Nanobody design against a peptidylprolyl isomerase

Target, a peptidylprolyl isomerase: MSELKIEKIAPGDGKTFPTVGSLVTIHYEGTLENGKKFDSSRDRGKPFQTYIGVGQVIKGWDQGIPTLSLGEKAKLTIPGPLAYGPRGFPGLIPPNATLIFEVELLGIDN

Starting nanobody (numbered sequentially along the chain): QVQLQESGGGLVQAGGSLRLSCAASGSDLSTFRVGWYRQAPGKQREFVAISNEEDSVAAGSVKGRFTISRDNAKNTVYLQMNSLEPEDTAVYYCNVQILLTNYWGQGTQVTVSA

Folding the sequences together gives this model.
């Protein structure tokens, strides 16, 4: 089965974790396996906010982000079935593409 | 640009029902994650129900009472709210996420009286 891979880059506080339905604030940079950047909140100069654990984002984020504590940076390697699947995102993410996200968990509103 | 318009809110007695509608323009919603959120006075906005291509999820506080559905021909998402309680009083917002960008409607007020 497809499996999410999480690589820690910098530690968080080790205490404060998102719960199901938390509003999280994240900087991210997303690349394809070939290194091509497809999206970045840092390029827009504005962090991304989302409710986590409820299906608002791809499955790989819903599974991975709750394992990070406040302030943590990590690399999420997300296989296609946990990302955008067979559809991809036309013009930007190929079908079944594995995505690599470098994420920084900036805020949690439980 | 995507625009979302909620409607169907109003005043209803406890135990009653309402159906909220969210009509979209500027993009076809059929393949995107769409949901309903609510904000009561003095509270943070919270998720209510989310739908994607395969499934739907409802918050525990509304599970069994609220149902999200879609009409792709009308590019509209619905929230059927049954067995309403005073604590369901809030402004209800429609949301769609396209890639990692959130689009919100202006909200519709639901008020549930005892």

All structures and outcomes here are computed predictions, untested by experiment.

Mutant 1. Changing the nanobody's Gln97 to Arg, in CDR3, was computed to be strongly unfavorable. The glutamine had rested against target Gln56 and Val57, whereas the mutant could not be placed on the target with confidence. A long, charged side chain may be hard to accommodate against these uncharged residues. The starting sequence remained the working design.

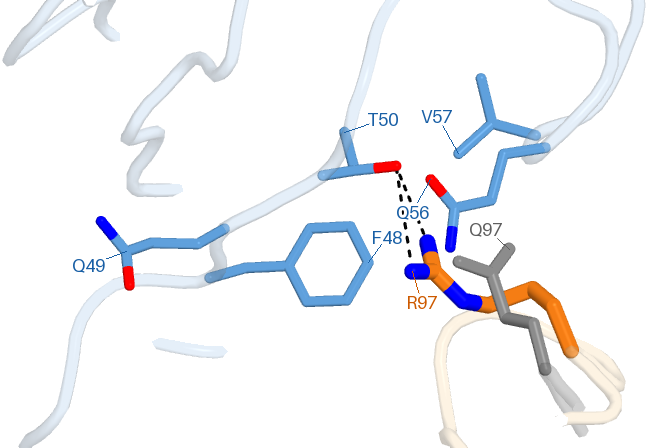
Gln97 to Arg near target Phe48, Gln56 and Val57, with the old side chain in gray, the new one in orange and target residues in blue. Each close-up shows one of several predicted models, with close polar atoms joined by dashes; the discussion ignores those that don't recur across predictions.

Mutant 2. Gln97 to Asn and Thr101 to Gln, both in CDR3, together ranked higher than the starting design. The shorter Asn97 still met target Gln56 but no longer reached target Val57, and position 101 only grazed target Phe48 before and after. Nearby, the nanobody's Leu100 gained contact with target Val57, and its Asn102 with target Phe48. Some hydrogen bonds disappeared (nanobody Arg45 to target Tyr51, nanobody Asn95 to target Gln56), as did the contact of nanobody Ile50 with target Val54. A smaller residue at 97 may have let the loop settle more comfortably, although the effects of the two mutations could not be separated. Both were carried into the working design.

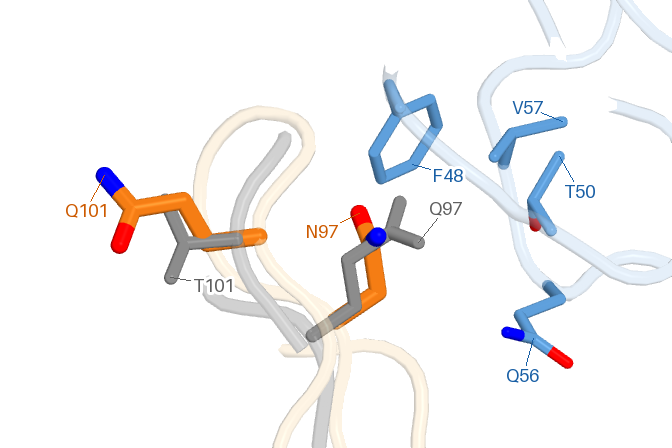
Gln97 to Asn and Thr101 to Gln, with target Phe48, Thr50, Gln56 and Val57.

Mutant 3. Asn52 to His in CDR2, combined with Asn97 to Thr in CDR3, was computed to be favorable. Neither residue at 52 made lasting contact with the target. Where Asn97 had simply leaned on target Gln56, Thr97 formed a hydrogen bond to its backbone. The nanobody's Arg33 also gained a hydrogen bond to the backbone of target Gly55, while its Leu100 moved off target Val57. Threonine holds a hydroxyl close to its own main chain, which plausibly suits a close approach to the target's loop, but an indirect contribution from His52 could not be excluded. This mutant became the working design.

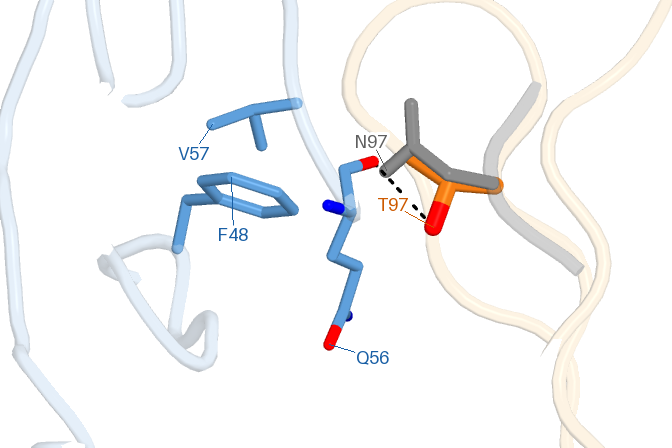
Asn97 to Thr, with target Phe48, Gln56 and Val57.

Mutant 4. With Arg33 to Lys in CDR1 and Val57 to Pro in CDR2, the nanobody ranked lower than the working design. Arg33 had hydrogen-bonded to the backbone of target Gly55 and Val57 while lying along target Gln56, Val57 and Ile58. Lys33 preserved those bonds but packed only against Gly55. The nanobody's own Val57 had just brushed target Val54, and proline there made no consistent contact. Nanobody Thr97 also traded its bond to the backbone of target Gln56 for one to the side chain. Keeping a positive charge at 33 was not enough to hold the ranking in this pair, though the proline could equally have been responsible by straining CDR2. Neither mutation was kept.

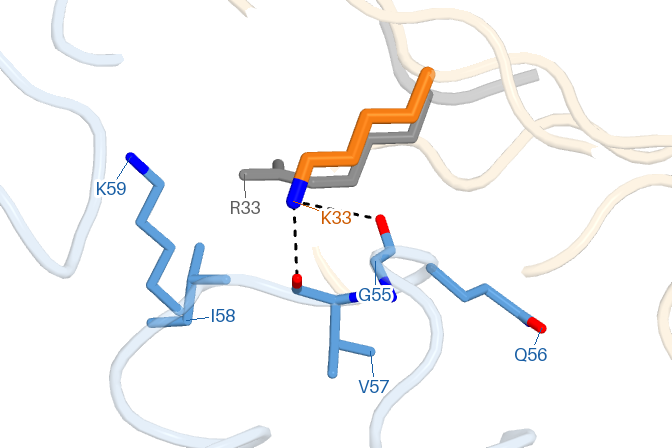
Arg33 to Lys, with the target stretch from Gly55 to Lys59.

Mutant 5. Leu100 to Gly, in CDR3, was computed to be unfavorable and was dropped. The leucine had sat in an aromatic pocket formed by target Tyr28, Phe48, Trp61 and Phe101. Glycine gave up all of that packing and instead made a backbone hydrogen bond to target Arg44. The neighboring nanobody Leu99 lost target Tyr84, and Thr97 shifted onto target Phe48, again exchanging its bond to the target Gln56 backbone for one to the side chain. The likely cost was an empty hydrophobic pocket and a more flexible loop, for which the new polar contact did not compensate.

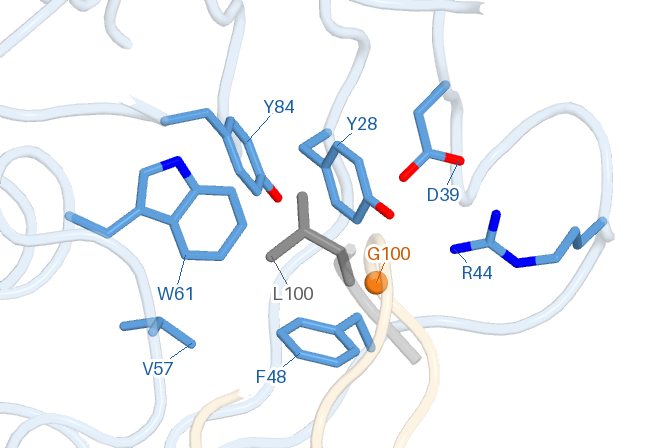
Leu100 to Gly, with target Tyr28, Arg44, Phe48, Trp61 and Tyr84.

Mutant 6. Ile50 to Val, in CDR2, ranked higher than the working design and replaced it. Valine covered target Gly55 and Gln56 just as isoleucine had, and the differences appeared among its neighbors. Target Gln56 gained hydrogen bonds from the backbone of nanobody Arg33 and from nanobody Asn95, plus packing from framework Tyr37, while losing its bond to nanobody Asn102. Removing one methylene group may have let Gln56 sit more snugly against the nanobody without sacrificing the nonpolar contact at 50.

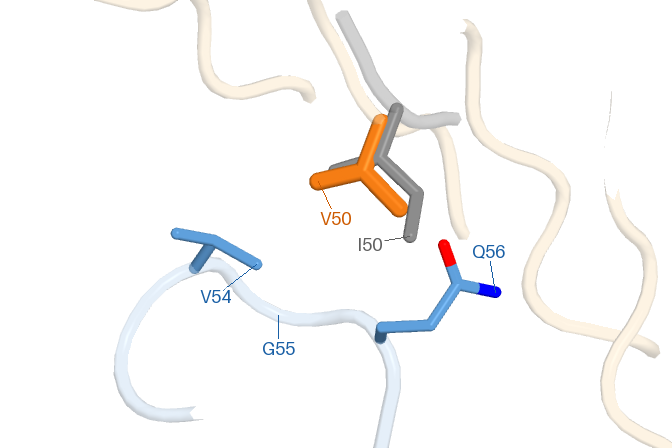
Ile50 to Val, with target Val54, Gly55 and Gln56.

Mutant 7. The pairing of Val57 to Thr in CDR2 with Leu99 to Asp in CDR3 ranked far lower. No reliable complex was predicted, so the new side chains had no contacts to interpret. In the working design, nanobody Val57 hardly reached target Val54, but Leu99 lay against target Asp39, Tyr84, Phe89 and Leu92. Aspartate would put a negative charge on that largely hydrophobic surface and near another carboxylate. This made it the more plausible cause, although it was not tested alone. The working design was unchanged.

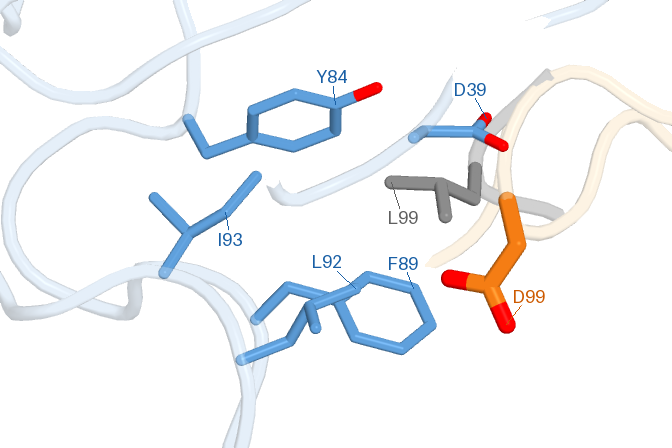
Leu99 to Asp, laid onto the earlier design's pose, with target Asp39, Tyr84, Phe89, Leu92 and Ile93.

Mutant 8. Arg33 to Met in CDR1 and Thr97 to Asn in CDR3 were computed to be highly unfavorable together, and both were discarded. The mutant's position on the target was uncertain. Methionine cannot reproduce the arginine's hydrogen bonds to the backbone of target Gly55 and Val57, and the other mutation removed a threonine that by now bonded to both the backbone and side chain of target Gln56. Asn97 had been compatible with an earlier working design, so the loss may have come from the methionine, or from disturbing the same target loop in two places.

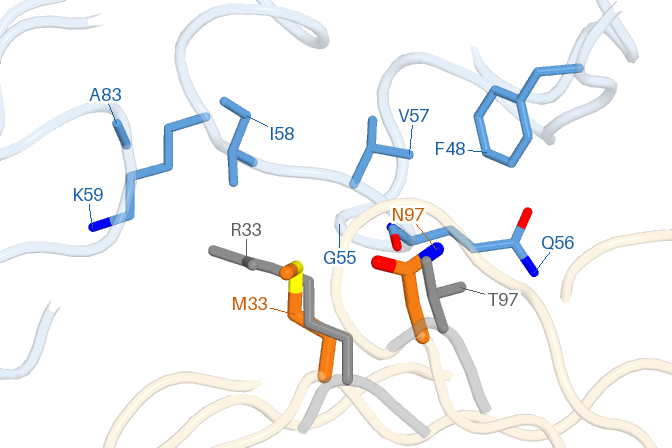
Arg33 to Met and Thr97 to Asn, with target Phe48, Gly55, Gln56, Val57 and Ile58.

Mutant 9. Gly35 to Ser, a single mutation in CDR1, ranked far below the working design and was not adopted. Both residues made only marginal contact with target Gln56. Around them, however, Gln56 lost its hydrogen bond to the backbone of nanobody Arg33 and its packing against nanobody Val50, while regaining the bond to nanobody Asn102. Framework Arg45 also lost a hydrogen bond to target Tyr51. This partly reversed the rearrangement seen with Val50, suggesting that even a small side chain at 35 takes up room needed to seat Gln56.

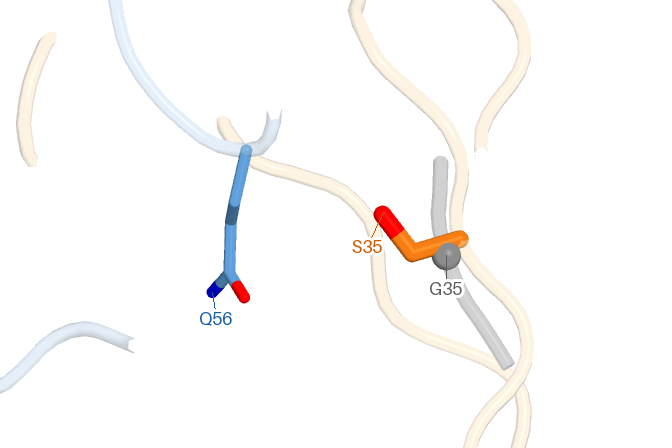
Gly35 to Ser beside target Gln56.

Mutant 10. A large drop in rank followed Val34 to Arg in CDR1 with Asn102 to Trp in CDR3. The prediction gave no dependable binding arrangement. Val34 had scarcely met target Gln56, while Asn102 had packed against target Phe48 and hydrogen-bonded to the backbone of target Gln49. Tryptophan may be too bulky to lie along that strand in the same way. The residue at 34 would also be expected to point into the nanobody's core, where arginine could disrupt the fold. Either could account for the result, and neither mutation was retained.

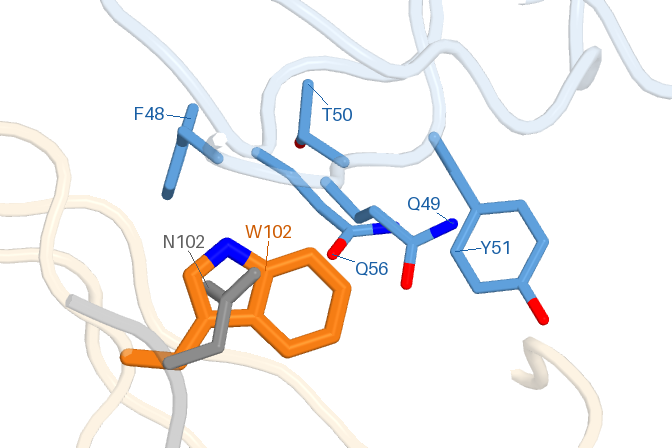
Asn102 to Trp, with target Phe48, Gln49, Thr50, Tyr51 and Gln56.

Mutant 11. Arg33 to Leu in CDR1, together with Leu100 to Met in CDR3, was computed to be very unfavorable, leaving the working design in place. Again, the model found no convincing placement. Leucine at 33 has no side-chain donors for the backbone of target Gly55 and Val57. Methionine at 100 remains hydrophobic, but it is unbranched and more flexible than leucine and might fit less well among target Tyr28, Phe48, Trp61 and Phe101. With both sites altered, this mutant did not show whether the pocket would accept methionine alone.

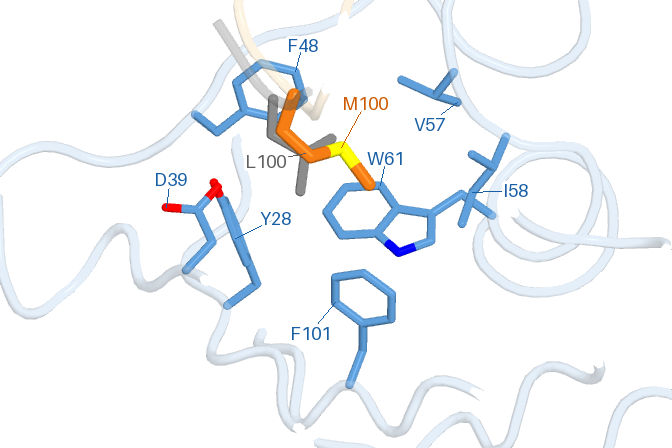
Leu100 to Met, with target Tyr28, Phe48, Trp61 and Phe101.

Mutant 12. Glu53 to Asp, in CDR2, was computed to be roughly neutral. The shorter side chain kept the salt bridge to target Arg87, suggesting that the flexible arginine can meet a carboxylate at either length. The working design retained Glu53.

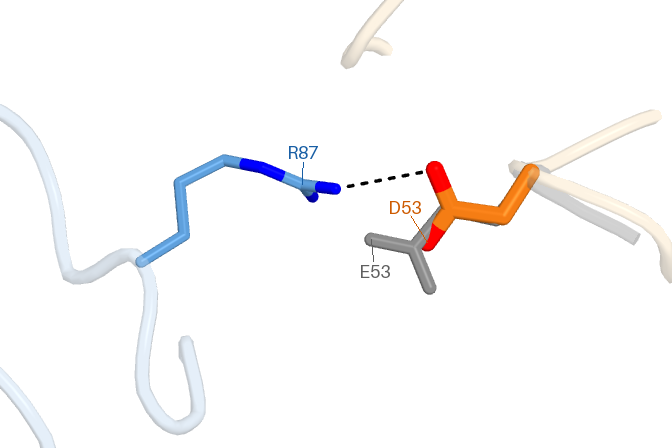
Glu53 to Asp beside target Arg87.

Mutant 13. Thr31 to Asp in CDR1 plus Gln101 to Arg in CDR3 ranked about level with the working design. Asp31 maintained the threonine's packing against target Arg87 and added a salt bridge to it. Arg101 lay against target Arg44, as the glutamine had, and formed a salt bridge with target Asp39, which lost contact with nanobody Leu99. It also brought its positive charge close to that of target Arg44. Repulsion and lost packing may have offset the new ion pairs, or those pairs may simply be worth little in competition with water. The mutations were not carried forward.

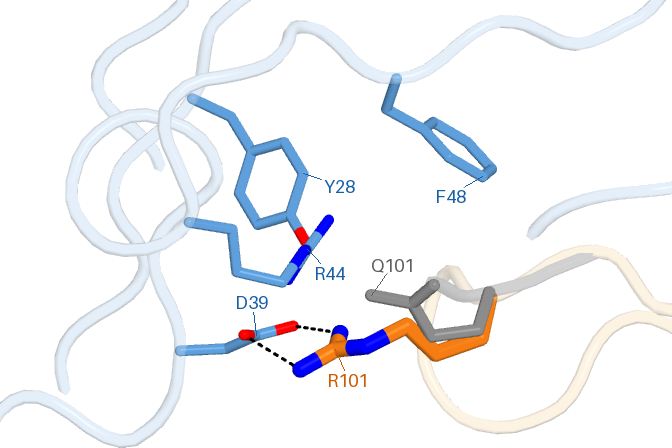
Gln101 to Arg, with target Tyr28, Asp39, Arg44 and Phe48.

Mutant 14. The CDR3 mutations Leu100 to Ala and Gln101 to Glu ranked lower as a pair and were set aside. Ala100 still touched target Tyr28 and Phe48 but fell short of target Trp61 and Phe101, and nanobody Leu99 lost target Tyr84. Glu101 replaced simple packing against target Arg44 with salt bridges to target Arg44 and Lys46. The resemblance to the Gly100 mutant pointed to an underfilled pocket as the probable cause, one that complementary charges next to it did not rescue.

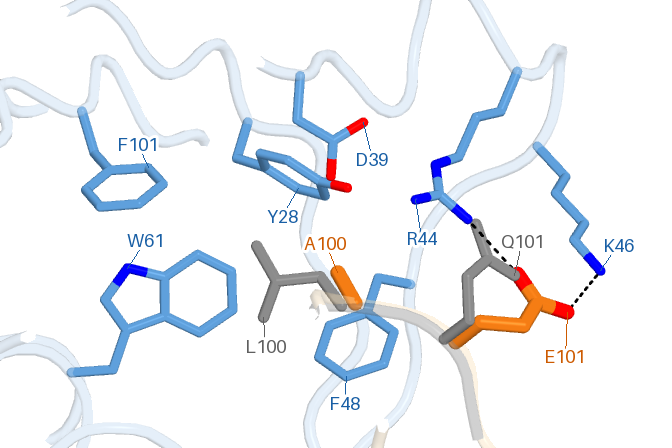
Leu100 to Ala and Gln101 to Glu, with target Tyr28, Arg44, Lys46, Phe48, Trp61 and Phe101.

Mutant 15. Arg33 to Pro in CDR1 and Val57 to Asp in CDR2 left the ranking essentially unchanged. Pro33 kept the main-chain hydrogen bond to target Gln56 and packed against that residue, but lost the arginine's bonds to the backbone of target Gly55 and Val57 and its packing on target Val57 and Ile58. Nanobody Asp57 made no persistent contact, and nanobody Val50 drew away from target Gln56. The contacts did not explain why these losses were tolerated. Arginine at 33 was evidently dispensable in this combination, which cautions against blaming earlier drops solely on the loss of its side-chain interactions. The working design stayed as it was.

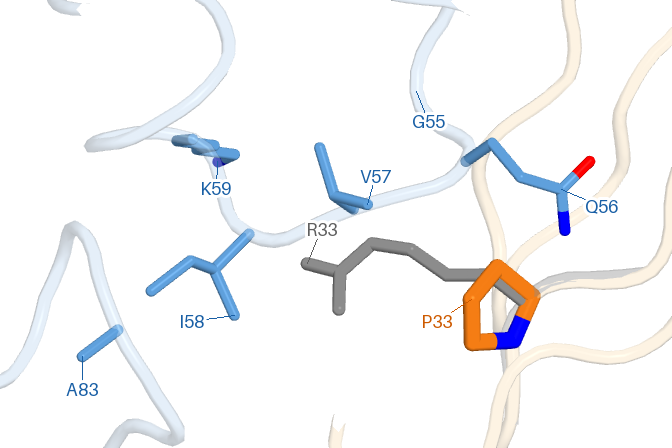
Arg33 to Pro, with target Gly55, Gln56, Val57, Ile58 and Lys59.

Mutant 16. Arg33 to Phe in CDR1 with Leu99 to Pro in CDR3 ranked much lower, and neither mutation was taken up. Phe33 packed against target Gln56, Val57 and Ile58 but made none of the earlier hydrogen bonds, including the main-chain bond to Gln56 that Pro33 had preserved. Pro99 retained target Tyr84 and Leu92 and gained a backbone hydrogen bond to Tyr84, but lost target Asp39 and Phe89. Nanobody Thr97 no longer bonded to the backbone of target Gln56, nor nanobody Arg45 to target Tyr51. These scattered losses suggested a shifted interface, which either the bulky ring or a proline-constrained CDR3 could have produced.

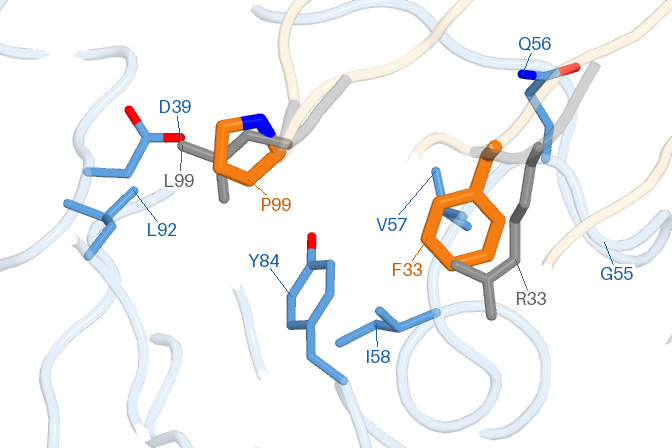
Arg33 to Phe and Leu99 to Pro, with target Asp39, Gln56, Val57, Ile58, Tyr84 and Leu92.

The best design overall was mutant 6, which ranked far higher than the starting nanobody and had a confidently predicted interface. It differed from the start by Ile50 to Val, Asn52 to His, Gln97 to Thr and Thr101 to Gln.

Final nanobody: QVQLQESGGGLVQAGGSLRLSCAASGSDLSTFRVGWYRQAPGKQREFVAVSHEEDSVAAGSVKGRFTISRDNAKNTVYLQMNSLEPEDTAVYYCNVTILLQNYWGQGTQVTVSA

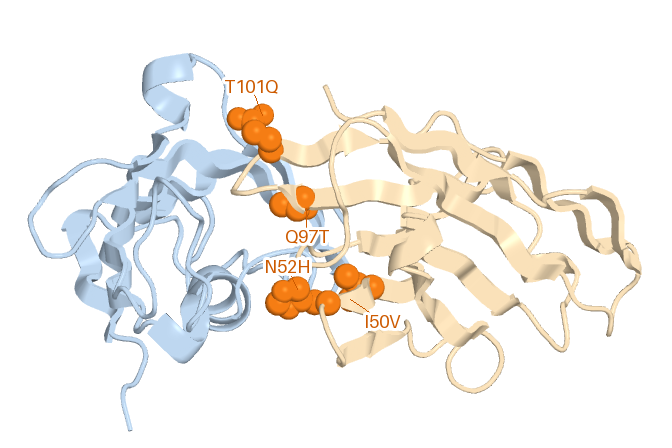
The whole final complex, with the target in pale blue, the nanobody in pale orange and the side chains that differ from the start as orange spheres.

Against this target, the predictions favored hydrophobic anchors in CDR3. Leu100 filled the pocket of target Tyr28, Phe48, Trp61 and Phe101, and designs that shrank it ranked lower despite new polar contacts. Leu99 covered target Tyr84, Phe89 and Leu92, with nanobody Ile98 also on Phe89. Aspartate and proline at 99 appeared only in strongly unfavorable double mutants, so the predictions support keeping leucine there.

The predictions also favored a close, uncrowded fit around target Gln56: no side chain at nanobody position 35, a compact valine at 50, and a short polar residue such as threonine at 97, with Tyr37 and Asn95 supplying further hydrogen bonds. Serine at 35 and arginine at 97 were the clearest mutations to avoid. Arg33, which bonded to the backbone of the same target loop, was the best-supported choice at its position, although its replacements were all tested in pairs and the pair containing proline matched it.

Around these sites, the best design kept Asn102 against the target strand at Phe48 and Gln49, and framework Arg45, Trp104 and Phe47 against target Tyr51 and Val54. Either acidic residue at nanobody position 53 served to pair with target Arg87, while mutants that added salt bridges from positions 31 and 101 brought no predicted net gain. Filling the aromatic pocket and leaving room for target Gln56 were favored over adding charge.